The starting design is a 63-residue helical minibinder that lays its first two helices against TusB, a sulfurtransferase complex subunit from Shewanella.

Target sequence: MNVLHHISTSTNQDNALAVCLAYVQQDDTIVLSGDAVYPLAQGLQQHDYLHQYSVKLIENDVVARGLSEHYQNHQLISYDEFVSLTLVHKKVISW

Starting design: MLETMKKNYDRLEKSGLSAEEKLDRAIVVYEFMKERGLTPEEVALFIKYKNKYRDEIEKAEAQ

A model of the two together, with the target as the first chain:
Amino acid sequence: MNVLHHISTSTNQDNALAVCLAYVQQDDTIVLSGDAVYPLAQGLQQHDYLHQYSVKLIENDVVARGLSEHYQNHQLISYDEFVSLTLVHKKVISW
Amino acid sequence: MLETMKKNYDRLEKSGLSAEEKLDRAIVVYEFMKERGLTPEEVALFIKYKNKYRDEIEKAEAQ
Repeated sequence: MNVLHHISTSTNQDNALAVCLAYVQQDDTIVLSGDAVYPLAQGLQQHDYLHQYSVKLIENDVVARGLSEHYQNHQLISYDEFVSLTLVHKKVISW
Repeated sequence: MLETMKKNYDRLEKSGLSAEEKLDRAIVVYEFMKERGLTPEEVALFIKYKNKYRDEIEKAEAQ
């Protein structure tokens, strides 16, 4: 079963991403929006989850925060693409 | 955001999803859009579909 995981808070606000990473499966997708698009403190742990899982970020939120150079273009999704993801995944969880 | 919401509801209506599954997705999308600012028209559109799916769930449970 593939699950869409939606994270909208930074690691400074709560532990949502950390909890999500404890449950995420290989065929799941993680969508980062709002303040969640801020990169974590630099370290291998941040780079590992971006390589280990399908991670998408809301383009408008990335651009608004000046973070476009931190992410590859294929990771950035529109609002329409986010909505499409909610339909194609078996379940949606907001952390 | 109105066009994105209309597209979402059109796709939900054409899906094979249960009313409960449609409601869950409508709420997720609404909460996501709400953080970015919704017009009164967009809120009204959500309420329309929320009520529709709630009524459909109640009908299914009454069967």

Nothing here is measured in an assay; the structures and all effects on binding are a model's predictions.

The binder's first helix follows a target helix past Asp80, Val83, Ser84 and Leu87. On the binder's second helix, Arg25 hydrogen-bonds to the target backbone, Val28, Val29 and Phe32 meet nonpolar side chains, and Arg36 forms a salt bridge with target Asp61. Each variant is built on the working design, the best so far, and compared with it.

The first variant swaps Thr4 to Asn in the binder's first helix, where the threonine hydrogen-bonds to target Asp80. It performs about the same as the starting design in silico and is not kept. Asn4 makes no lasting contact, and binder Leu12 loses touch with target Leu87. The threonine's hydrogen bond apparently adds little.

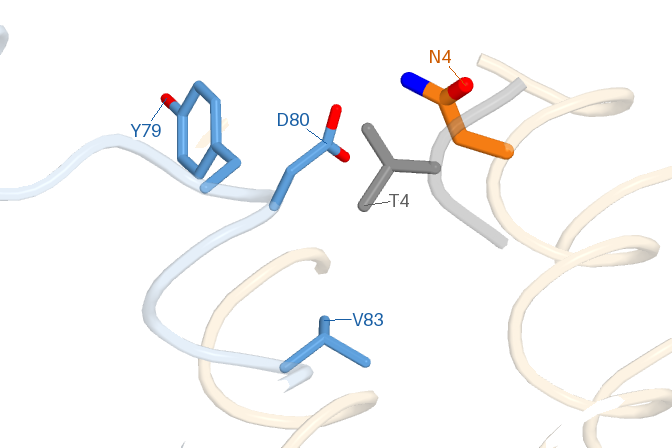
Thr4 to Asn near target Tyr79, Asp80 and Val83, with the old side chain gray, the new one orange and target residues blue. Here and below, any dashes link polar atoms that lie close in one sampled model; only those that persist from model to model count as bonds in the text.

Val28 to Gln changes a second-helix residue that rests against target Val92. The variant underperforms in silico, so valine stays. The model cannot place this binder reliably, leaving no new contacts to read. A longer, polar side chain plausibly suits a nonpolar neighbor poorly.

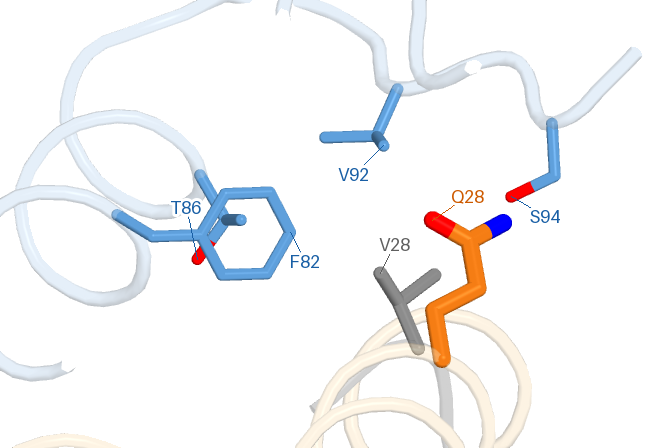
Val28 to Gln, with target Phe82, Thr86, Val92 and Ser94.

Thr4 to Ile replaces the hydrogen-bond partner of target Asp80 with a nonpolar residue. In silico it outperforms the starting sequence and becomes the working design. Ile4 lies against target Asp80 and Val83. Covering the valine with a hydrophobic side chain seems more useful than a hydrogen bond that water could also supply.

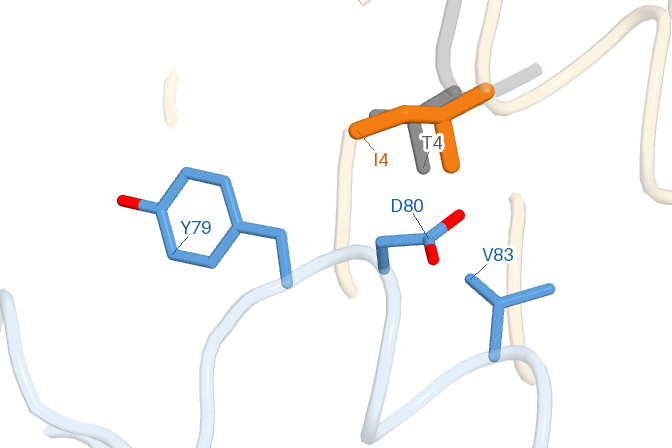
Thr4 to Ile beside target Tyr79, Asp80 and Val83.

Next is Arg25 to Gln. The arginine hydrogen-bonds to the backbone of target Thr86, His89 and Lys90, where a helix runs out into a loop. This variant underperforms by a wide margin in silico and is dropped. No dependable bound arrangement emerges. Backbone carbonyls at a helix end generally welcome positively charged donors, and the shorter, neutral glutamine is probably a poor substitute.

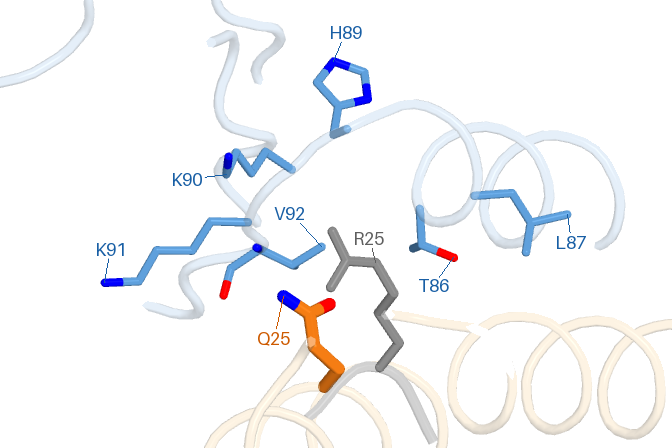
Arg25 to Gln, with target Thr86, Leu87 and His89 through Val92.

Met33 to Phe alters a second-helix residue that only grazes target Val83. The swap outperforms the working design in silico and is carried forward. Phe33 contacts both Tyr79 and Val83 of the target, while binder Ile4 takes over from Met1 against that tyrosine. The rigid ring likely fills this hydrophobic patch better than flexible methionine.

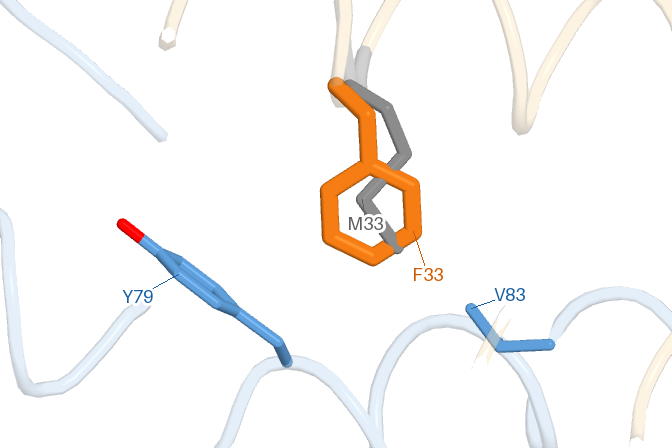
Met33 to Phe next to target Tyr79 and Val83.

Lys7 to His and Arg25 to Leu come together. In the working design, Lys7 forms a salt bridge with target Asp80, and Arg25 supplements its backbone hydrogen bonds by leaning on target Thr86 and Leu87. The pair underperforms heavily in silico, and neither is kept. His7 just brushes the aspartate, and Leu25 touches target Thr86 and Lys90 without hydrogen bonds. Either loss of polar contacts could contribute.

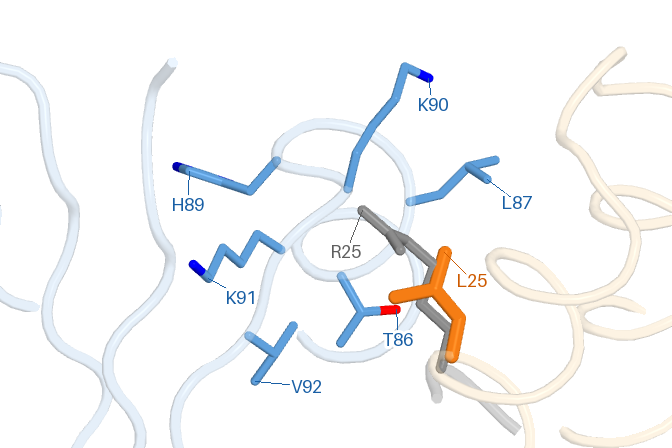
Arg25 to Leu, shown with target Thr86, Leu87 and His89 through Val92.

Another variant combines Arg25 to Lys with Arg36 to Asn. Arg25 holds the target backbone, while Arg36 pairs with target Asp61 and both touches and hydrogen-bonds to target Tyr79. In silico the result greatly underperforms, so both arginines remain. Lys25 bonds to the backbone of target Thr86 and His89 but misses Lys90, and Asn36 retains only the bond to the tyrosine. Each seems to do just part of an arginine's job, though their costs cannot be separated.

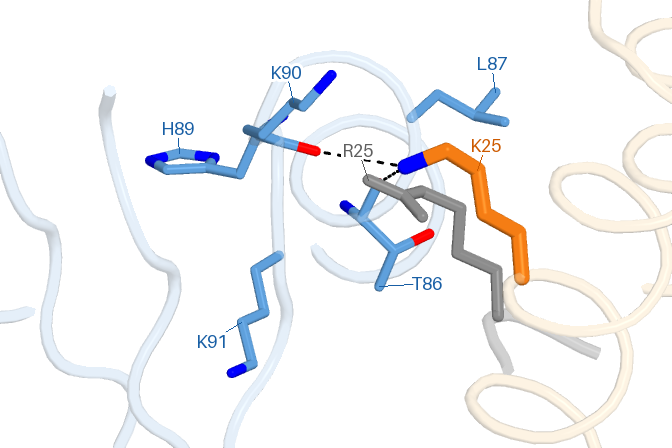
Arg25 to Lys near target Thr86, Leu87, His89, Lys90 and Lys91.

Leu17 to Phe, in the loop between the binder's first two helices, accompanies Asp24 to Gln on the second. Leu17 has no regular target partner, and Asp24 skims target Val92. This variant outperforms in silico, and both swaps join the working design. Phe17 reaches target Leu87, Gln24 hydrogen-bonds to the backbone of target Val92, and binder Arg25 settles against the same valine. The gain may come from the added nonpolar contact, the hydrogen bond or both.

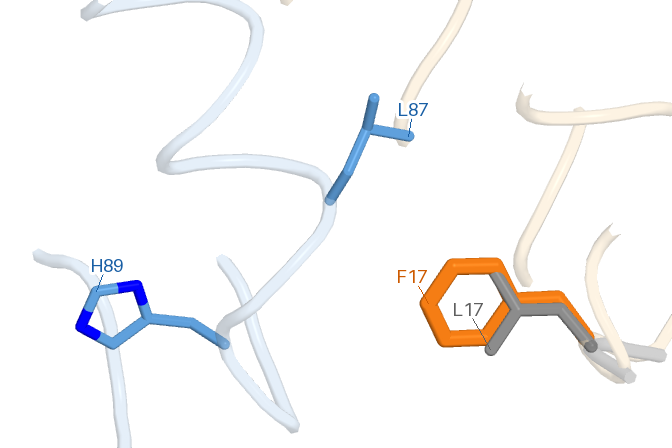
Leu17 to Phe, with target Leu87 and His89.

Asn8 to Val is paired with Arg36 to Ile. Asn8 sits against target Val83, and Arg36 engages target Asp61 and Tyr79. The combination underperforms sharply in silico and is set aside. Val8 still meets the valine and Ile36 the tyrosine, but the arginine's salt bridge and hydrogen bond disappear, and nearby packing shifts. Those polar losses are a likely cause, although neither swap is tested alone.

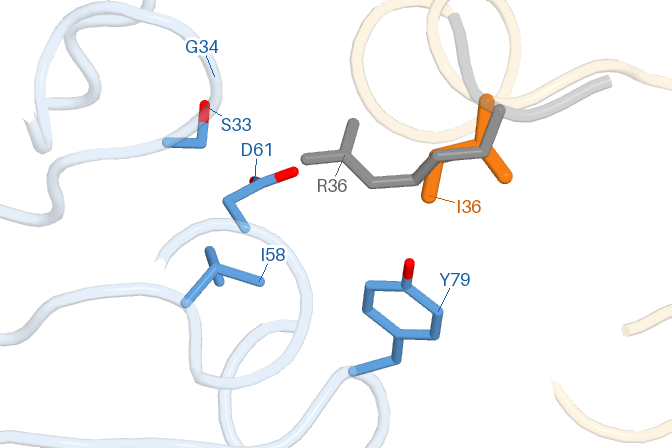
Arg36 to Ile among target Ser33, Gly34, Ile58, Asp61 and Tyr79.

Ile4 to Tyr puts a ring where isoleucine now touches target Tyr79, Asp80 and Val83. It underperforms in silico, and Ile4 stays. The new side chain keeps the first two contacts but misses Val83, supporting the idea that this position helps by covering that valine.

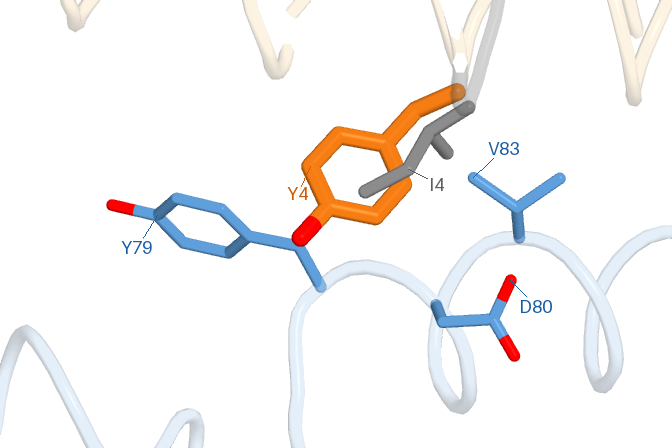
Ile4 to Tyr alongside target Tyr79, Asp80 and Val83.

Phe32 to Ser changes the residue nestled among target Ile58, Tyr79 and Phe82. The variant underperforms severely in silico and is discarded. Ser32 hydrogen-bonds to target His6 and retains only Phe82 of the old partners. Binder Arg25 and Val28 pick up contacts, but Ile4 loses some and Arg36 loses its salt bridge. The ring probably both fills a hydrophobic hollow and seats the rest of the interface.

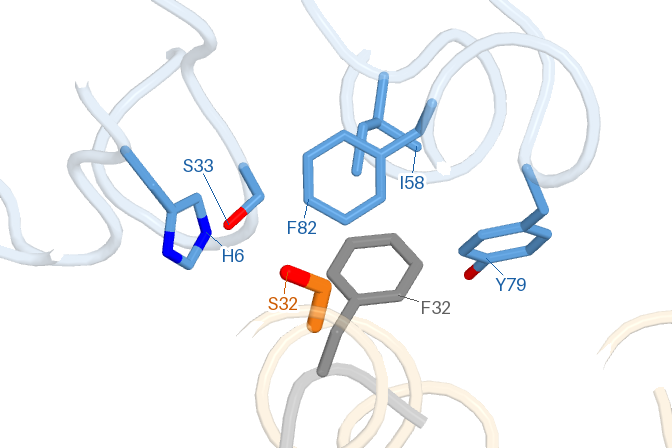
Phe32 to Ser, with target His6, Ser33, Ile58, Tyr79 and Phe82.

The next swaps are Arg11 to Met and Val29 to Ser. Arg11 hydrogen-bonds to target Ser84 and lies along Leu87, while Val29 touches target Val83. Together they underperform by a large margin in silico, leaving the working design unchanged. Met11 keeps only the leucine contact, Ser29 has no stable partner, and binder Lys7 loses its salt bridge. Lost polar bonds and reduced nonpolar cover could both matter.

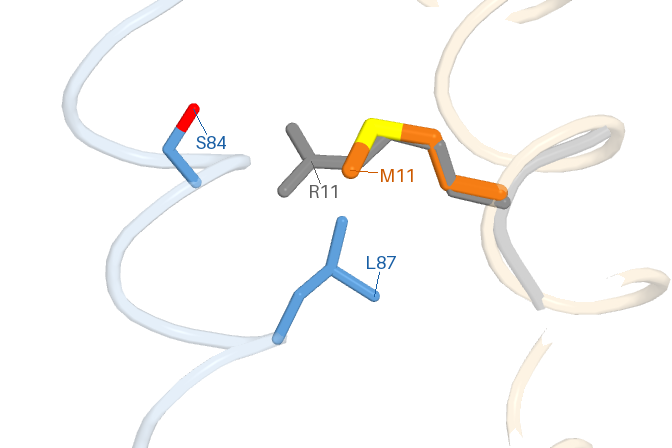
Arg11 to Met beside target Ser84 and Leu87.

Leu12 to Tyr enlarges a first-helix residue that touches target Leu87. In silico this underperforms, so leucine is retained. Tyr12 keeps the same partner; farther off, binder Val29 gains target Thr86 and binder Arg36 loses its hydrogen bond to target Tyr79. The local contact does not explain the result, though the ring may nudge the binder's seating.

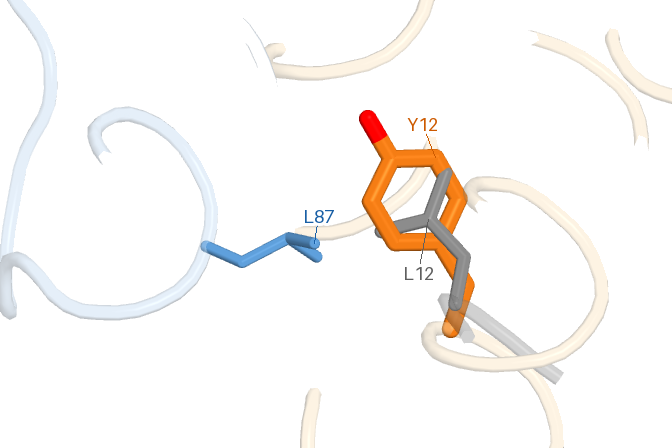
Leu12 to Tyr next to target Leu87.

Arg25 to His and Val28 to Ile change two residues that touch target Val92, with the arginine also bonding to the target backbone. The variant strongly underperforms in silico and is not adopted. Yet His25 still hydrogen-bonds to target Thr86, His89 and Lys90, and Ile28 still meets Val92, so these contacts do not account for the drop. Arginine's charge may matter beyond its hydrogen bonds, or isoleucine may crowd the site.

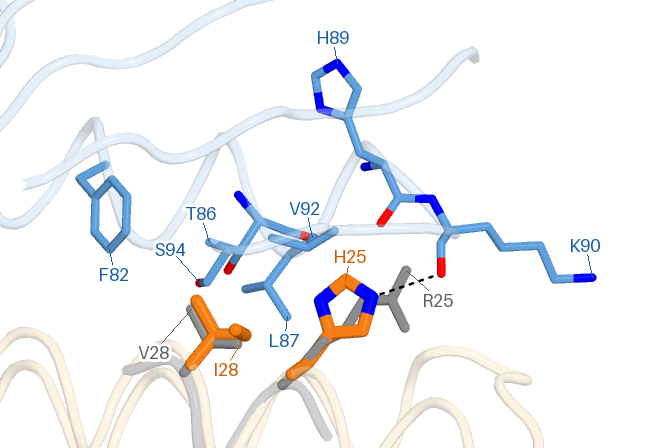
Arg25 to His and Val28 to Ile, with target residues including Phe82, Thr86, His89, Lys90 and Val92.

Arg11 to Asp comes with Phe17 to Arg. Both old residues contact target Leu87, and Arg11 also bonds to target Ser84. The variant is roughly level in silico, and the working design stands. Asp11 keeps the leucine contact without the hydrogen bond, binder Lys7 loses its salt bridge, and Arg17 bonds to the backbone of target Leu87 and His89. Gains and losses may cancel.

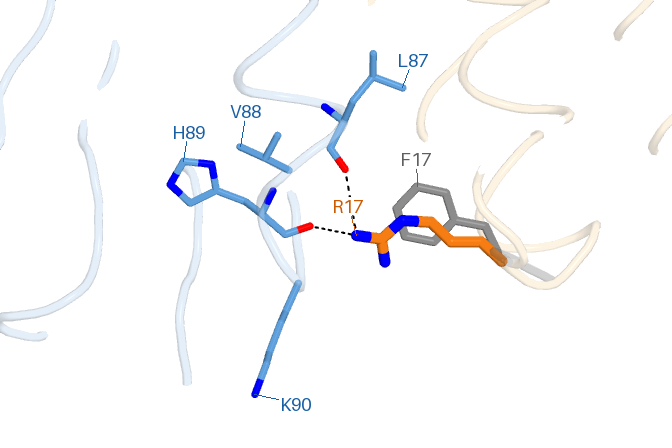
Phe17 to Arg near target Leu87, Val88, His89 and Lys90.

Ser18 to Thr adds a methyl group to a binder loop residue with no consistent target contact. Performance in silico is essentially unchanged, and serine stays. Thr18 does not engage the target either, which likely explains the tie.

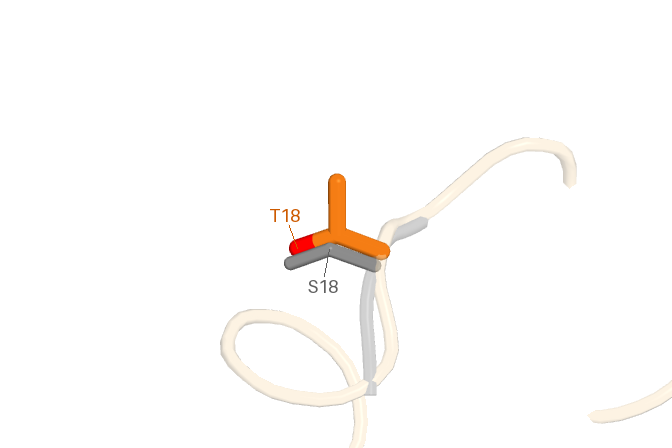
Ser18 to Thr, with no target residue near enough to draw.

Asn8 to Phe is combined with Glu35 to Ala. Asn8 touches target Val83, while Glu35, on the second helix, has no lasting target partner. The pair outperforms in silico and enters the working design. Phe8 spans target Val83 and Leu87, and Ala35 stays out of contact. Binder Arg11 adds packing against target Ser84, Val29 shifts from target Val83 to Thr86, and Ile4 leaves target Tyr79. Broader hydrophobic cover is a plausible reason, but alanine's preference for helices could also help.

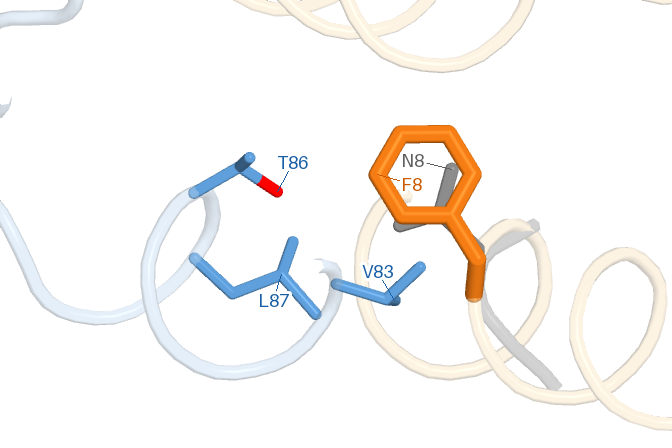
Asn8 to Phe, with target Val83, Thr86 and Leu87.

Pro40 to Glu falls in the binder's third helix, where the proline makes no sustained target contact. It about matches the working design in silico and is not taken up. Glu40 also finds no partner, suggesting little influence on the interface.

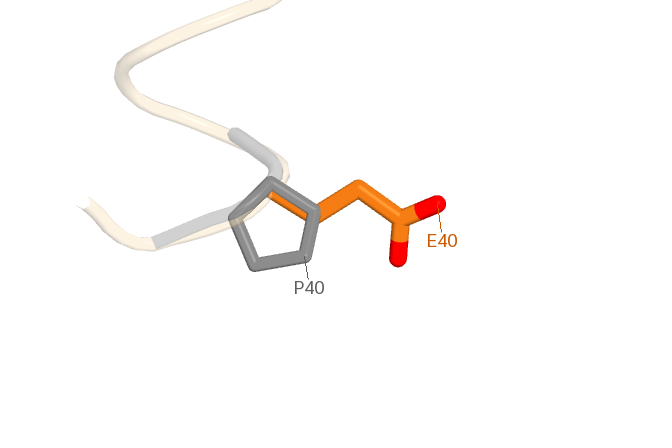
Pro40 to Glu, with no target residue within drawing range.

The best design overall carries Thr4 to Ile, Asn8 to Phe, Leu17 to Phe, Asp24 to Gln, Met33 to Phe and Glu35 to Ala. It far outperforms the start in silico, and its interface is predicted with confidence.

Final design: MLEIMKKFYDRLEKSGFSAEEKLQRAIVVYEFFKARGLTPEEVALFIKYKNKYRDEIEKAEAQ

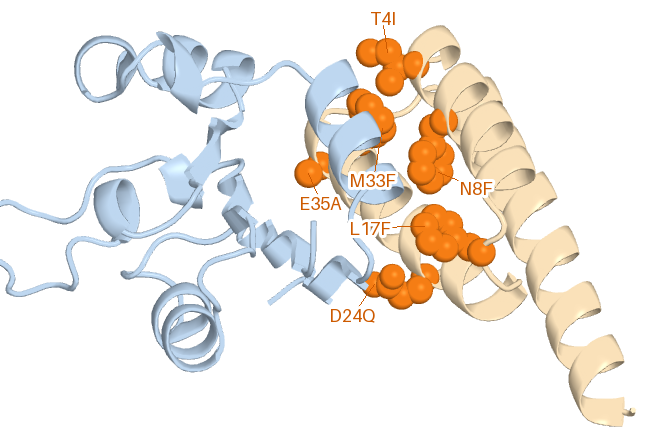
The final complex, with the target pale blue, the binder pale orange and side chains that differ from the start as orange spheres.

The predictions favor a binder that covers target Tyr79, Phe82, Val83 and Leu87 with nonpolar side chains. On the binder, that means aromatic rings at 32 and 33, isoleucine at 4, leucine at 12 and probably phenylalanine at 8, with compact valines at 28 and 29. Around this core they favor Arg25 against the backbone at the target's helix end and, on evidence from paired swaps, Arg36 against target Asp61 and Gln24 against the backbone of target Val92. Binder Phe17 is less certain, since its contact is not evident in the final complex. The changes to avoid are replacing either of those arginines, putting polar residues at 28 or 32, and enlarging 4 or 12 to tyrosine.